Engineer: The target is a bacterial lipoyl-binding domain-containing protein: MIELVISQEEWPAEQQVDGMVAEWKAAVGDTVKLGETILEIVVVKTNMEVPAPVSGILQEICVAKGELFKPETVLARIG

The starting antibody Fv, numbered sequentially along each chain (H: heavy, L: light, target residues unprefixed), is: VH: EVQLQESGAELMKPGASVKISCKATGYSINSGLIEWIKQRPGHSLEWIGEIIPLIGTTYYNEKVKGKVTFTADASSNTAYMQLSSLTSEDSAVYYCARTGTRDEYWGQGTTLTVSS VL: DIELTQSPATLSVTPGDSVSLSCRASQSVSLALHWYQQKSHESPRLLIKYATTLFSGIPSRFSGSGSGTDFTLSINSVETEDFGVYFCQQVYTDHKTFGGGTKLDIK

The predicted pose of the binder on its target:
């Protein structure tokens, strides 16, 4: 089971605001492929596409569309 | 304590417009989406759509396109749904809901009656 | 639009009975199906997320199963507080859809 996170190092350095999930591009139970965009997030009006870190089944969405999250938060589980 | 408080019951005439409010307490509306759901008496729940208050993005059921407008005001921590050109088909209870990963909260419902 | 058909429309049982409620989708929704309970004069209450995941605070006598087009909500040993209407909802598409509901009545 691989956890999808966005590390502190990947976070925009000057922002003190949380990220927000704009859209999940895959549903729980779907097969995703390594590098496939599975999530879009917003940080301070900047949209970022988030790729799947592995191929597998999207087992769990841990942060729903519209919710805020901090760096290092587990966003999904793929396995 | 988290709460979604909706505005009170409305009695309206056909052709009018109404704006239903959904005030959140105990959390910021910018932390999650707000959904709106319709329930006519004796009928199932009907998803009307949702808003992401932080960025103002809205999603509407195709069946209500042009009838419904969602807005949100962070300063009052309140989401709004406006219904226009009211008909008797709009008579229903309207719920707002905050949905999320570990949390789910529903307003108490707003009864809208449209009669001539 | 994805249609959800719930059956039976009404189910009359005695407390202590175990029951299964059906939800069938007109096309696959994968695991993107939720179950709600609505008691008389109350707002809906989420029971099950994503076909099988029990929501926080929901008694373990509730369980969900299925994927694709056929889904089941099971209640093991119905209690008096369980009577009400149960709805399924698909969240696979942006235009979410609810089923017509199954009423669980006391016999």
């Amino acid at each position: 089971m691989i956890e999808l996170v966005i590390s502190q190092e990947e976070w925009p350095a000057e922002q003190q605001v949380d990220g927000m999930v704009a859209e999940w591009k895959a549903a729980v139970g779907d097969t995703v492929k390594l590098g496939e965009t599975i999530l879009e997030i917003v940080v301070v009006k900047t949209n970022m596409e988030v790729p799947a870190p592995v191929s597998g089944i999207l087992q769990e969405i841990c942060v729903a569309k519209g919710e805020l999250f901090k760096p290092e938060t587990v966003l999904a589980r793929i396995g | 304590e988290v709460q979604l408080q909706e505005s009170g019951a409305e009695l309206m005439k056909p052709g009018a417009s109404v704006k239903i409010s959904c005030k959140a307490t105990g959390y910021s509306i910018n932390s999650g989406l707000i959904e709106w759901i319709k329930q006519r008496p004796g009928h199932s729940l009907e998803w009307i759509g949702e808003i992401i208050p932080l960025i103002g993005t809205t999603y509407y059921n195709e069946k209500v396109k042009g009838k419904v407008t969602f807005t949100a005001d962070a300063s009052s921590n309140t989401a709004y749904m406006q219904l226009s050109s009211l008909t008797s088909e709009d008579s229903a209870v309207y719920y707002c809901a905050r949905t999320g990963t570990r949390d789910e909260y529903w307003g108490q419902g707003t009864t809208l009656t449209v009669s001539s | 639009d994805i249609e959800l058909t719930q059956s039976p429309a009404t189910l009359s049982v005695t407390p202590g009975d175990s029951v299964s409620l059906s939800c069938r989708a007109s096309q696959s929704v994968s695991l993107a199906l939720h179950w709600y309970q609505q008691k008389s004069h109350e707002s809906p209450r989420l029971l099950i997320k994503y076909a099988t995941t029990l929501f926080s605070g929901i008694p373990s006598r509730f369980s969900g199963s299925g994927s694709g087009t056929d889904f089941t909500l099971s209640i093991n040993s119905v209690e008096t507080e369980d009577f009400g209407v149960y709805f399924c909802q698909q969240v696979y598409t942006d235009h979410k859809t609810f089923g017509g509901g199954t009423k669980l009545d006391i016999k």

Analyst: The structures and binding effects are all predictions from modelled interfaces, not measurements.

Engineer: H:G32, in CDR-H1, shares a backbone hydrogen bond with G66. Is H:G32S an upgrade over the starting design?

Analyst: Yes, a predicted upgrade, and it becomes the working design. The backbone bond stays, H:I55 shifts from M20 to V42, and H:R98 loses its salt bridge to E67. Those contacts don't explain the gain, though serine may steady the loop.

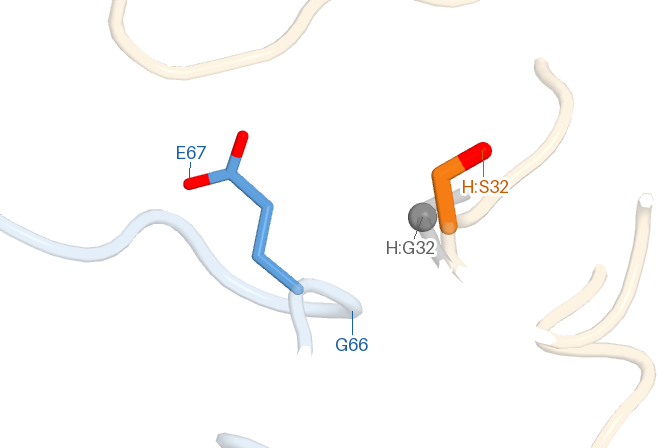
H:G32S beside G66 and E67, with the old side chain gray, the new one orange and target residues blue. Each close-up shows one of several predicted models, with close polar atoms joined by dashes; the description keeps to bonds found in a majority of the models.

Engineer: H:S32 now holds that bond. Is binding preserved, improved or reduced following H:S32L?

Analyst: Sharply reduced, in the prediction. Leucine only grazes M20 and G66, the backbone bond goes, and H:I52 and H:T101 lose contact with G66 and C62 respectively. It is probably too bulky here.

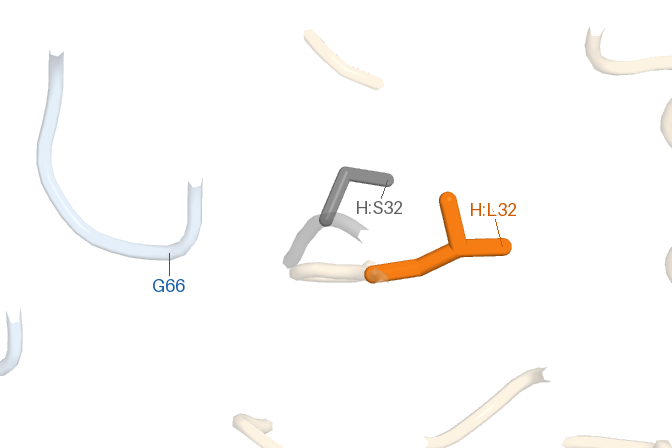
H:S32L near G66.

Engineer: H:I55, in CDR-H2, rests against V42. Would H:I55L bind better or worse than the working design?

Analyst: Better, as modelled, so it carries forward. Leucine reaches M20 and A22 as well as V42, and L:S30 gains a hydrogen bond to the G29 backbone. Branching farther from the backbone seems to suit this hydrophobic patch.

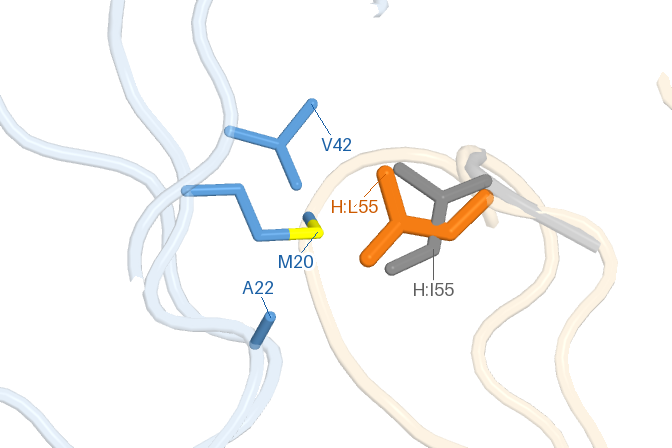
H:I55L with M20, A22 and V42.

Engineer: With H:L55 covering that patch, does H:L55G push affinity up or down?

Analyst: Predicted affinity goes far down. Glycine makes no lasting contact, and both H:I52 and H:L54 let go of M20. The leucine likely anchors the loop.

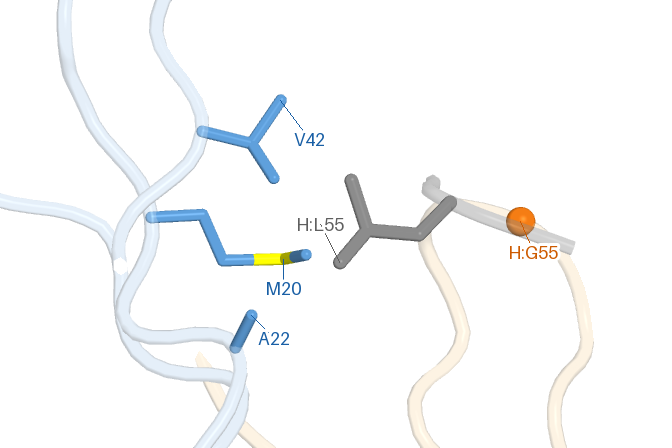
H:L55G with M20, A22 and V42.

Engineer: H:L54 touches M20, L:S30 hydrogen-bonds to the V28 and G29 backbone, and L:Y50 lies against V28. Is H:L54I/L:S30A/L:Y50D a gain, a loss or neutral?

Analyst: A large predicted loss. The new residues still touch M20, G29 and V28 respectively, but alanine lacks serine's hydrogen-bonding hydroxyl, and aspartate puts a charge beside hydrophobic V28. Either could hurt, but no single mutation can be blamed.

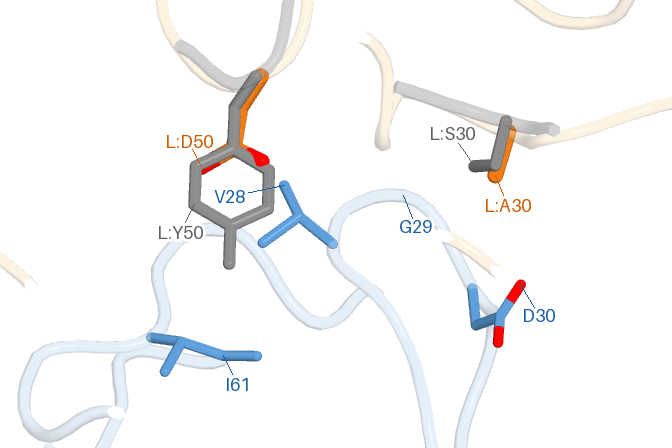
L:S30A/L:Y50D with V28, G29, D30 and I61.

Engineer: H:S32 bonds to G66, while L:F55 and L:V91 have no consistent target contact. Does H:S32G/L:F55M/L:V91I strengthen or weaken the complex?

Analyst: It weakens the modelled complex greatly. Glycine keeps the G66 bond and the light-chain replacements stay off the target, while H:T101 loses its hydrogen bond to A64. Undoing the helpful serine may contribute, but the three effects can't be separated.

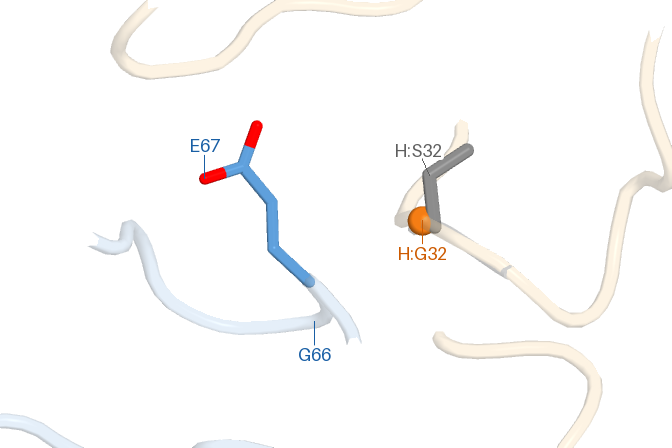
H:S32G beside G66 and E67.

Engineer: H:L33, in CDR-H1, leans on K65. Is H:L33F an upgrade?

Analyst: No, it's a steep predicted downgrade. Phenylalanine meets E67 instead, H:I52 also leaves K65, and the H:S32 bond to G66 breaks. New contacts form with E67 and L68, but the ring probably disturbs the fit around K65.

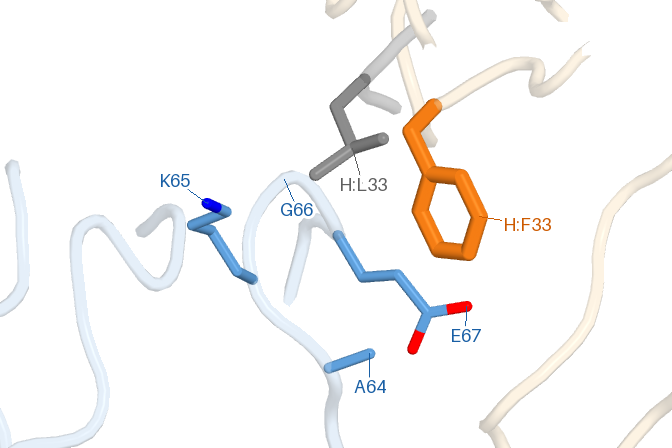
H:L33F with A64, K65, G66 and E67.

Engineer: L:S30, in CDR-L1, hydrogen-bonds to the target's loop backbone at V28 and G29. What happens to binding after L:S30G?

Analyst: It's expected to fall. Glycine loses hold of the target, and neighbouring L:L31 gives up its V28 backbone bond and G29 contact. The hydroxyl seems to pin the two loops together.

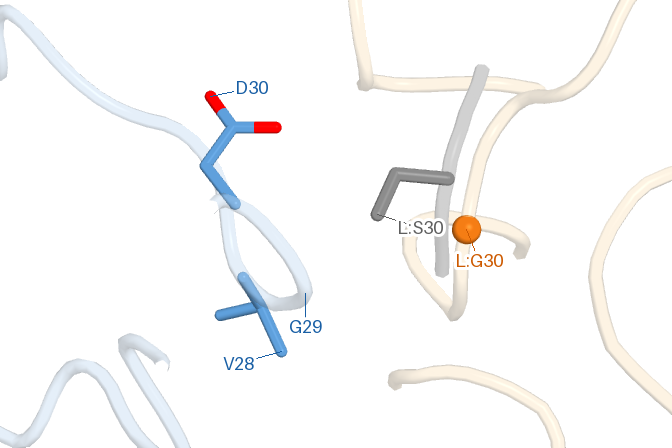
L:S30G with V28, G29 and D30.

Engineer: H:L54, in CDR-H2, sits against M20. Would H:L54H bind better or worse?

Analyst: Much worse, by prediction. Histidine still touches M20, while H:T101 loses its A64 hydrogen bond. A rigid polar ring may suit methionine poorly, but the contacts hardly account for so large a drop.

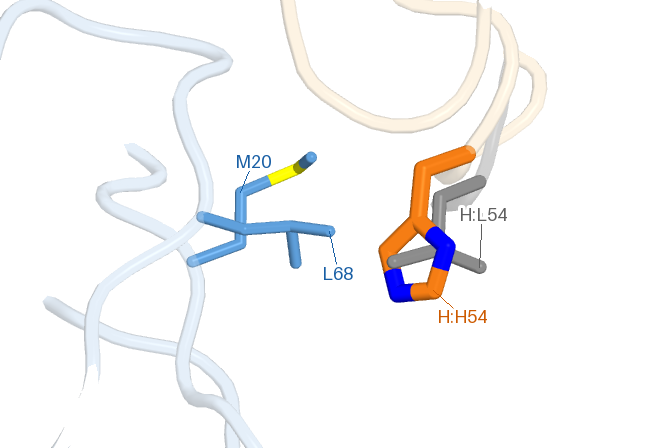
H:L54H with M20 and L68.

Engineer: H:L54 contacts M20, H:Y59 has no regular target contact, and L:D94 sits near the like-charged E23. Which way does H:L54R/H:Y59S/L:D94K move affinity?

Analyst: Up, in the model, and all three join the working design. Arginine spans M20 and L68, serine brushes K65, and lysine forms a salt bridge with E23. L:Y92 gains a hydrogen bond to D30, while H:S32 loses its bond to G66. Turning repulsion into attraction plausibly helps, as may arginine's long, flexible stem, but none is tested alone.

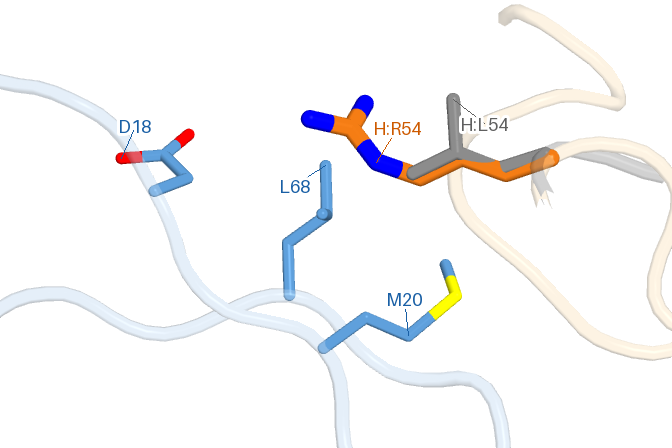
H:L54R with D18, M20 and L68.

Engineer: L:H95, in CDR-L3, makes no lasting target contact. How would you label L:H95N?

Analyst: Predicted neutral. Asparagine doesn't engage the target either, which likely explains it. The working design stands.

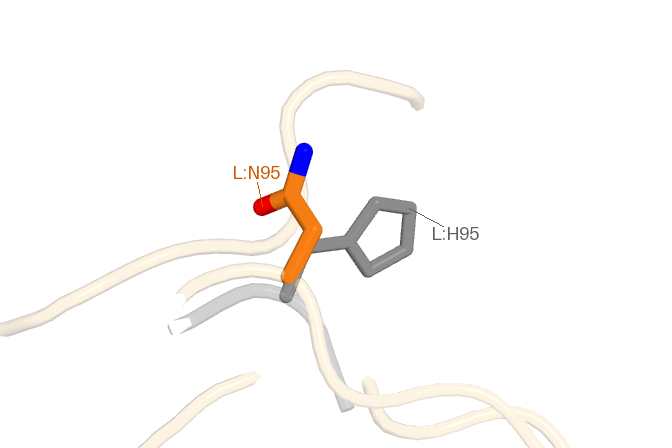
L:H95N, with no target residue close enough to draw.

Engineer: Nearby L:T93 also stays off the target. Does L:T93S strengthen or weaken the complex?

Analyst: Neither, as computed, so it isn't kept. Serine stays clear too. L:Y92 loses its hydrogen bond to D30, which suggests that bond matters little.

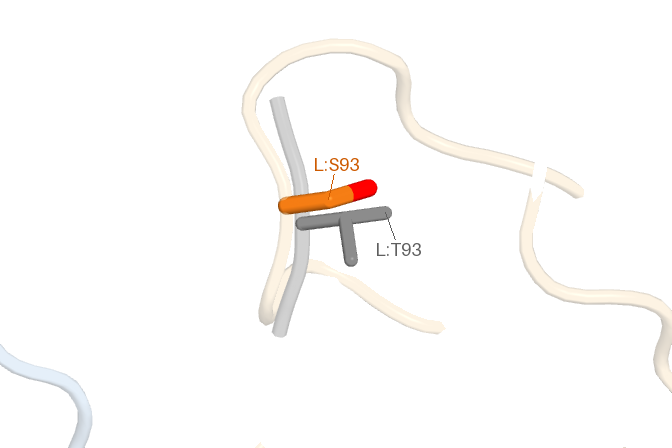
L:T93S, with no target residue near enough to show.

Engineer: H:E50, in CDR-H2, forms a salt bridge with K65. Does H:E50V improve on the working design?

Analyst: No, it's a major predicted downgrade. Valine only skims K65, H:I52 leaves M20, and L:S30 loses both hydrogen bonds. That charge pair probably helps position the whole interface.

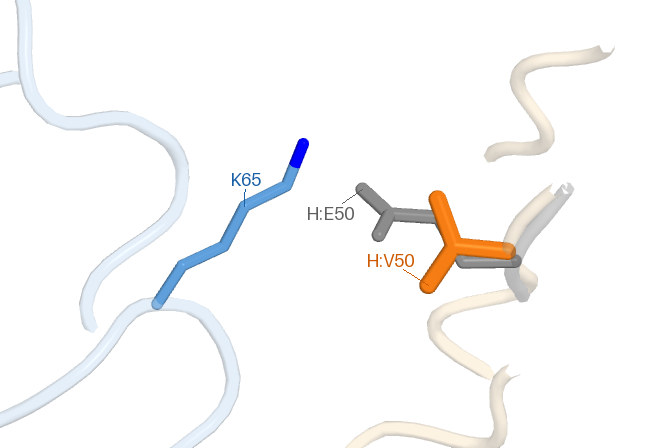
H:E50V beside K65.

Engineer: H:S31, in CDR-H1, rests on L68. Is binding preserved, improved or reduced with H:S31P?

Analyst: The prediction is greatly reduced binding, but the pose is too uncertain to describe contacts. Proline removes a backbone NH and restricts the loop, which is only a possible explanation.

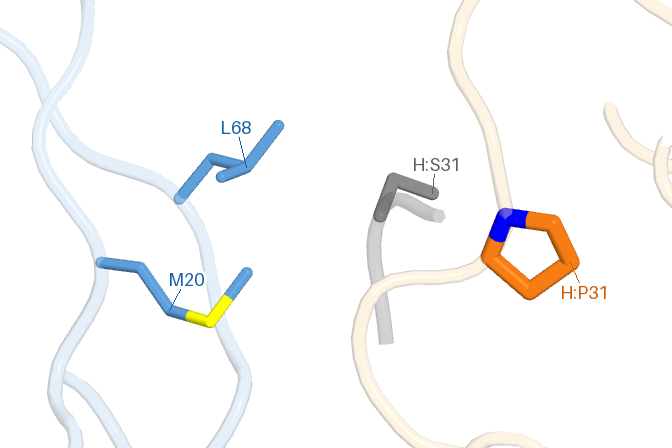
H:S31P with M20 and L68.

Engineer: H:R102, in CDR-H3, just brushes E67. Would H:R102Y bind better or worse?

Analyst: About the same, as modelled, so arginine stays. Tyrosine has only glancing contact with E60 and C62, and neither side chain seems to contribute much.

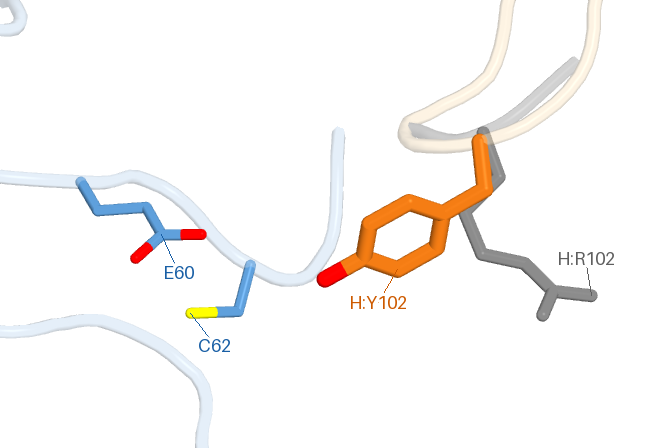
H:R102Y with E60 and C62.

Engineer: H:S32 now grazes M20 and G66, H:R54 spans M20 and L68, and H:L55 covers M20, A22 and V42. Does H:S32G/H:R54L/H:L55I push affinity up or down?

Analyst: Down, in the prediction. Restoring these starting residues recovers the G66 backbone bond and H:R98's salt bridge to E67. But leucine scarcely reaches L68, and isoleucine touches only M20. Thinner hydrophobic coverage may outweigh the recovered bonds, though the mutations aren't separated here.

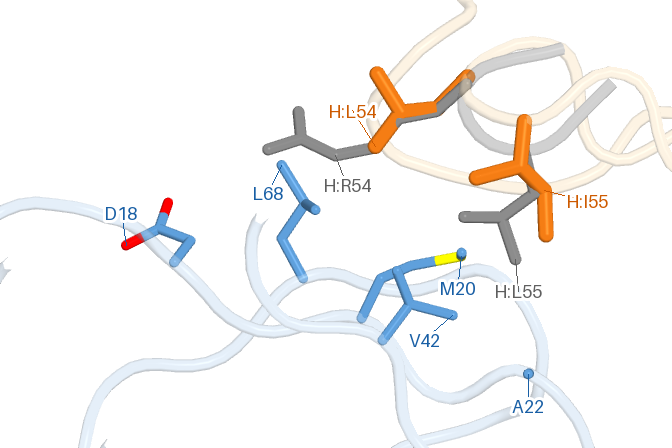
H:R54L/H:L55I with D18, M20, A22, V42 and L68.

Engineer: Which design is best overall?

Analyst: The one carrying H:G32S/H:L54R/H:I55L/H:Y59S/L:D94K. It is predicted to bind far better than the start, with a confidently modelled interface: VH: EVQLQESGAELMKPGASVKISCKATGYSINSSLIEWIKQRPGHSLEWIGEIIPRLGTTSYNEKVKGKVTFTADASSNTAYMQLSSLTSEDSAVYYCARTGTRDEYWGQGTTLTVSS VL: DIELTQSPATLSVTPGDSVSLSCRASQSVSLALHWYQQKSHESPRLLIKYATTLFSGIPSRFSGSGSGTDFTLSINSVETEDFGVYFCQQVYTKHKTFGGGTKLDIK

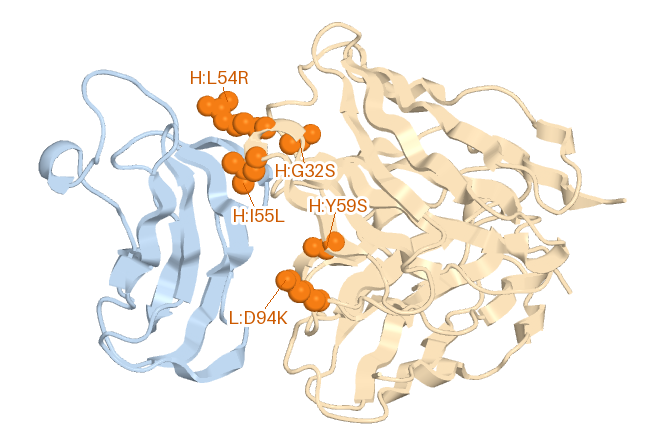
The final complex, with the target pale blue, the binder pale orange and side chains that differ from the start as orange spheres.

Engineer: What does this target want from a binder?

Analyst: The predictions favor hydrophobic coverage of M20, A22 and V42, with leucine at H:55 and support from H:I52. K65 wants an acidic partner at H:50 and leucine alongside at H:33. Serine suits H:32, and also L:30, where its hydroxyl holds the V28 and G29 backbone. H:T101 hydrogen-bonds to C62, A64 and E67, though it is never varied. Arginine at H:54, reaching M20 and L68, and lysine at L:94, facing E23, are favored as a package with H:Y59S.

The predictions disfavor bulk at H:32, phenylalanine at H:33, histidine at H:54, glycine at H:55 or L:30, losing the H:50 charge and, with an uncertain pose, proline at H:31. The substitutions at L:93, L:95 and H:102 make little predicted difference.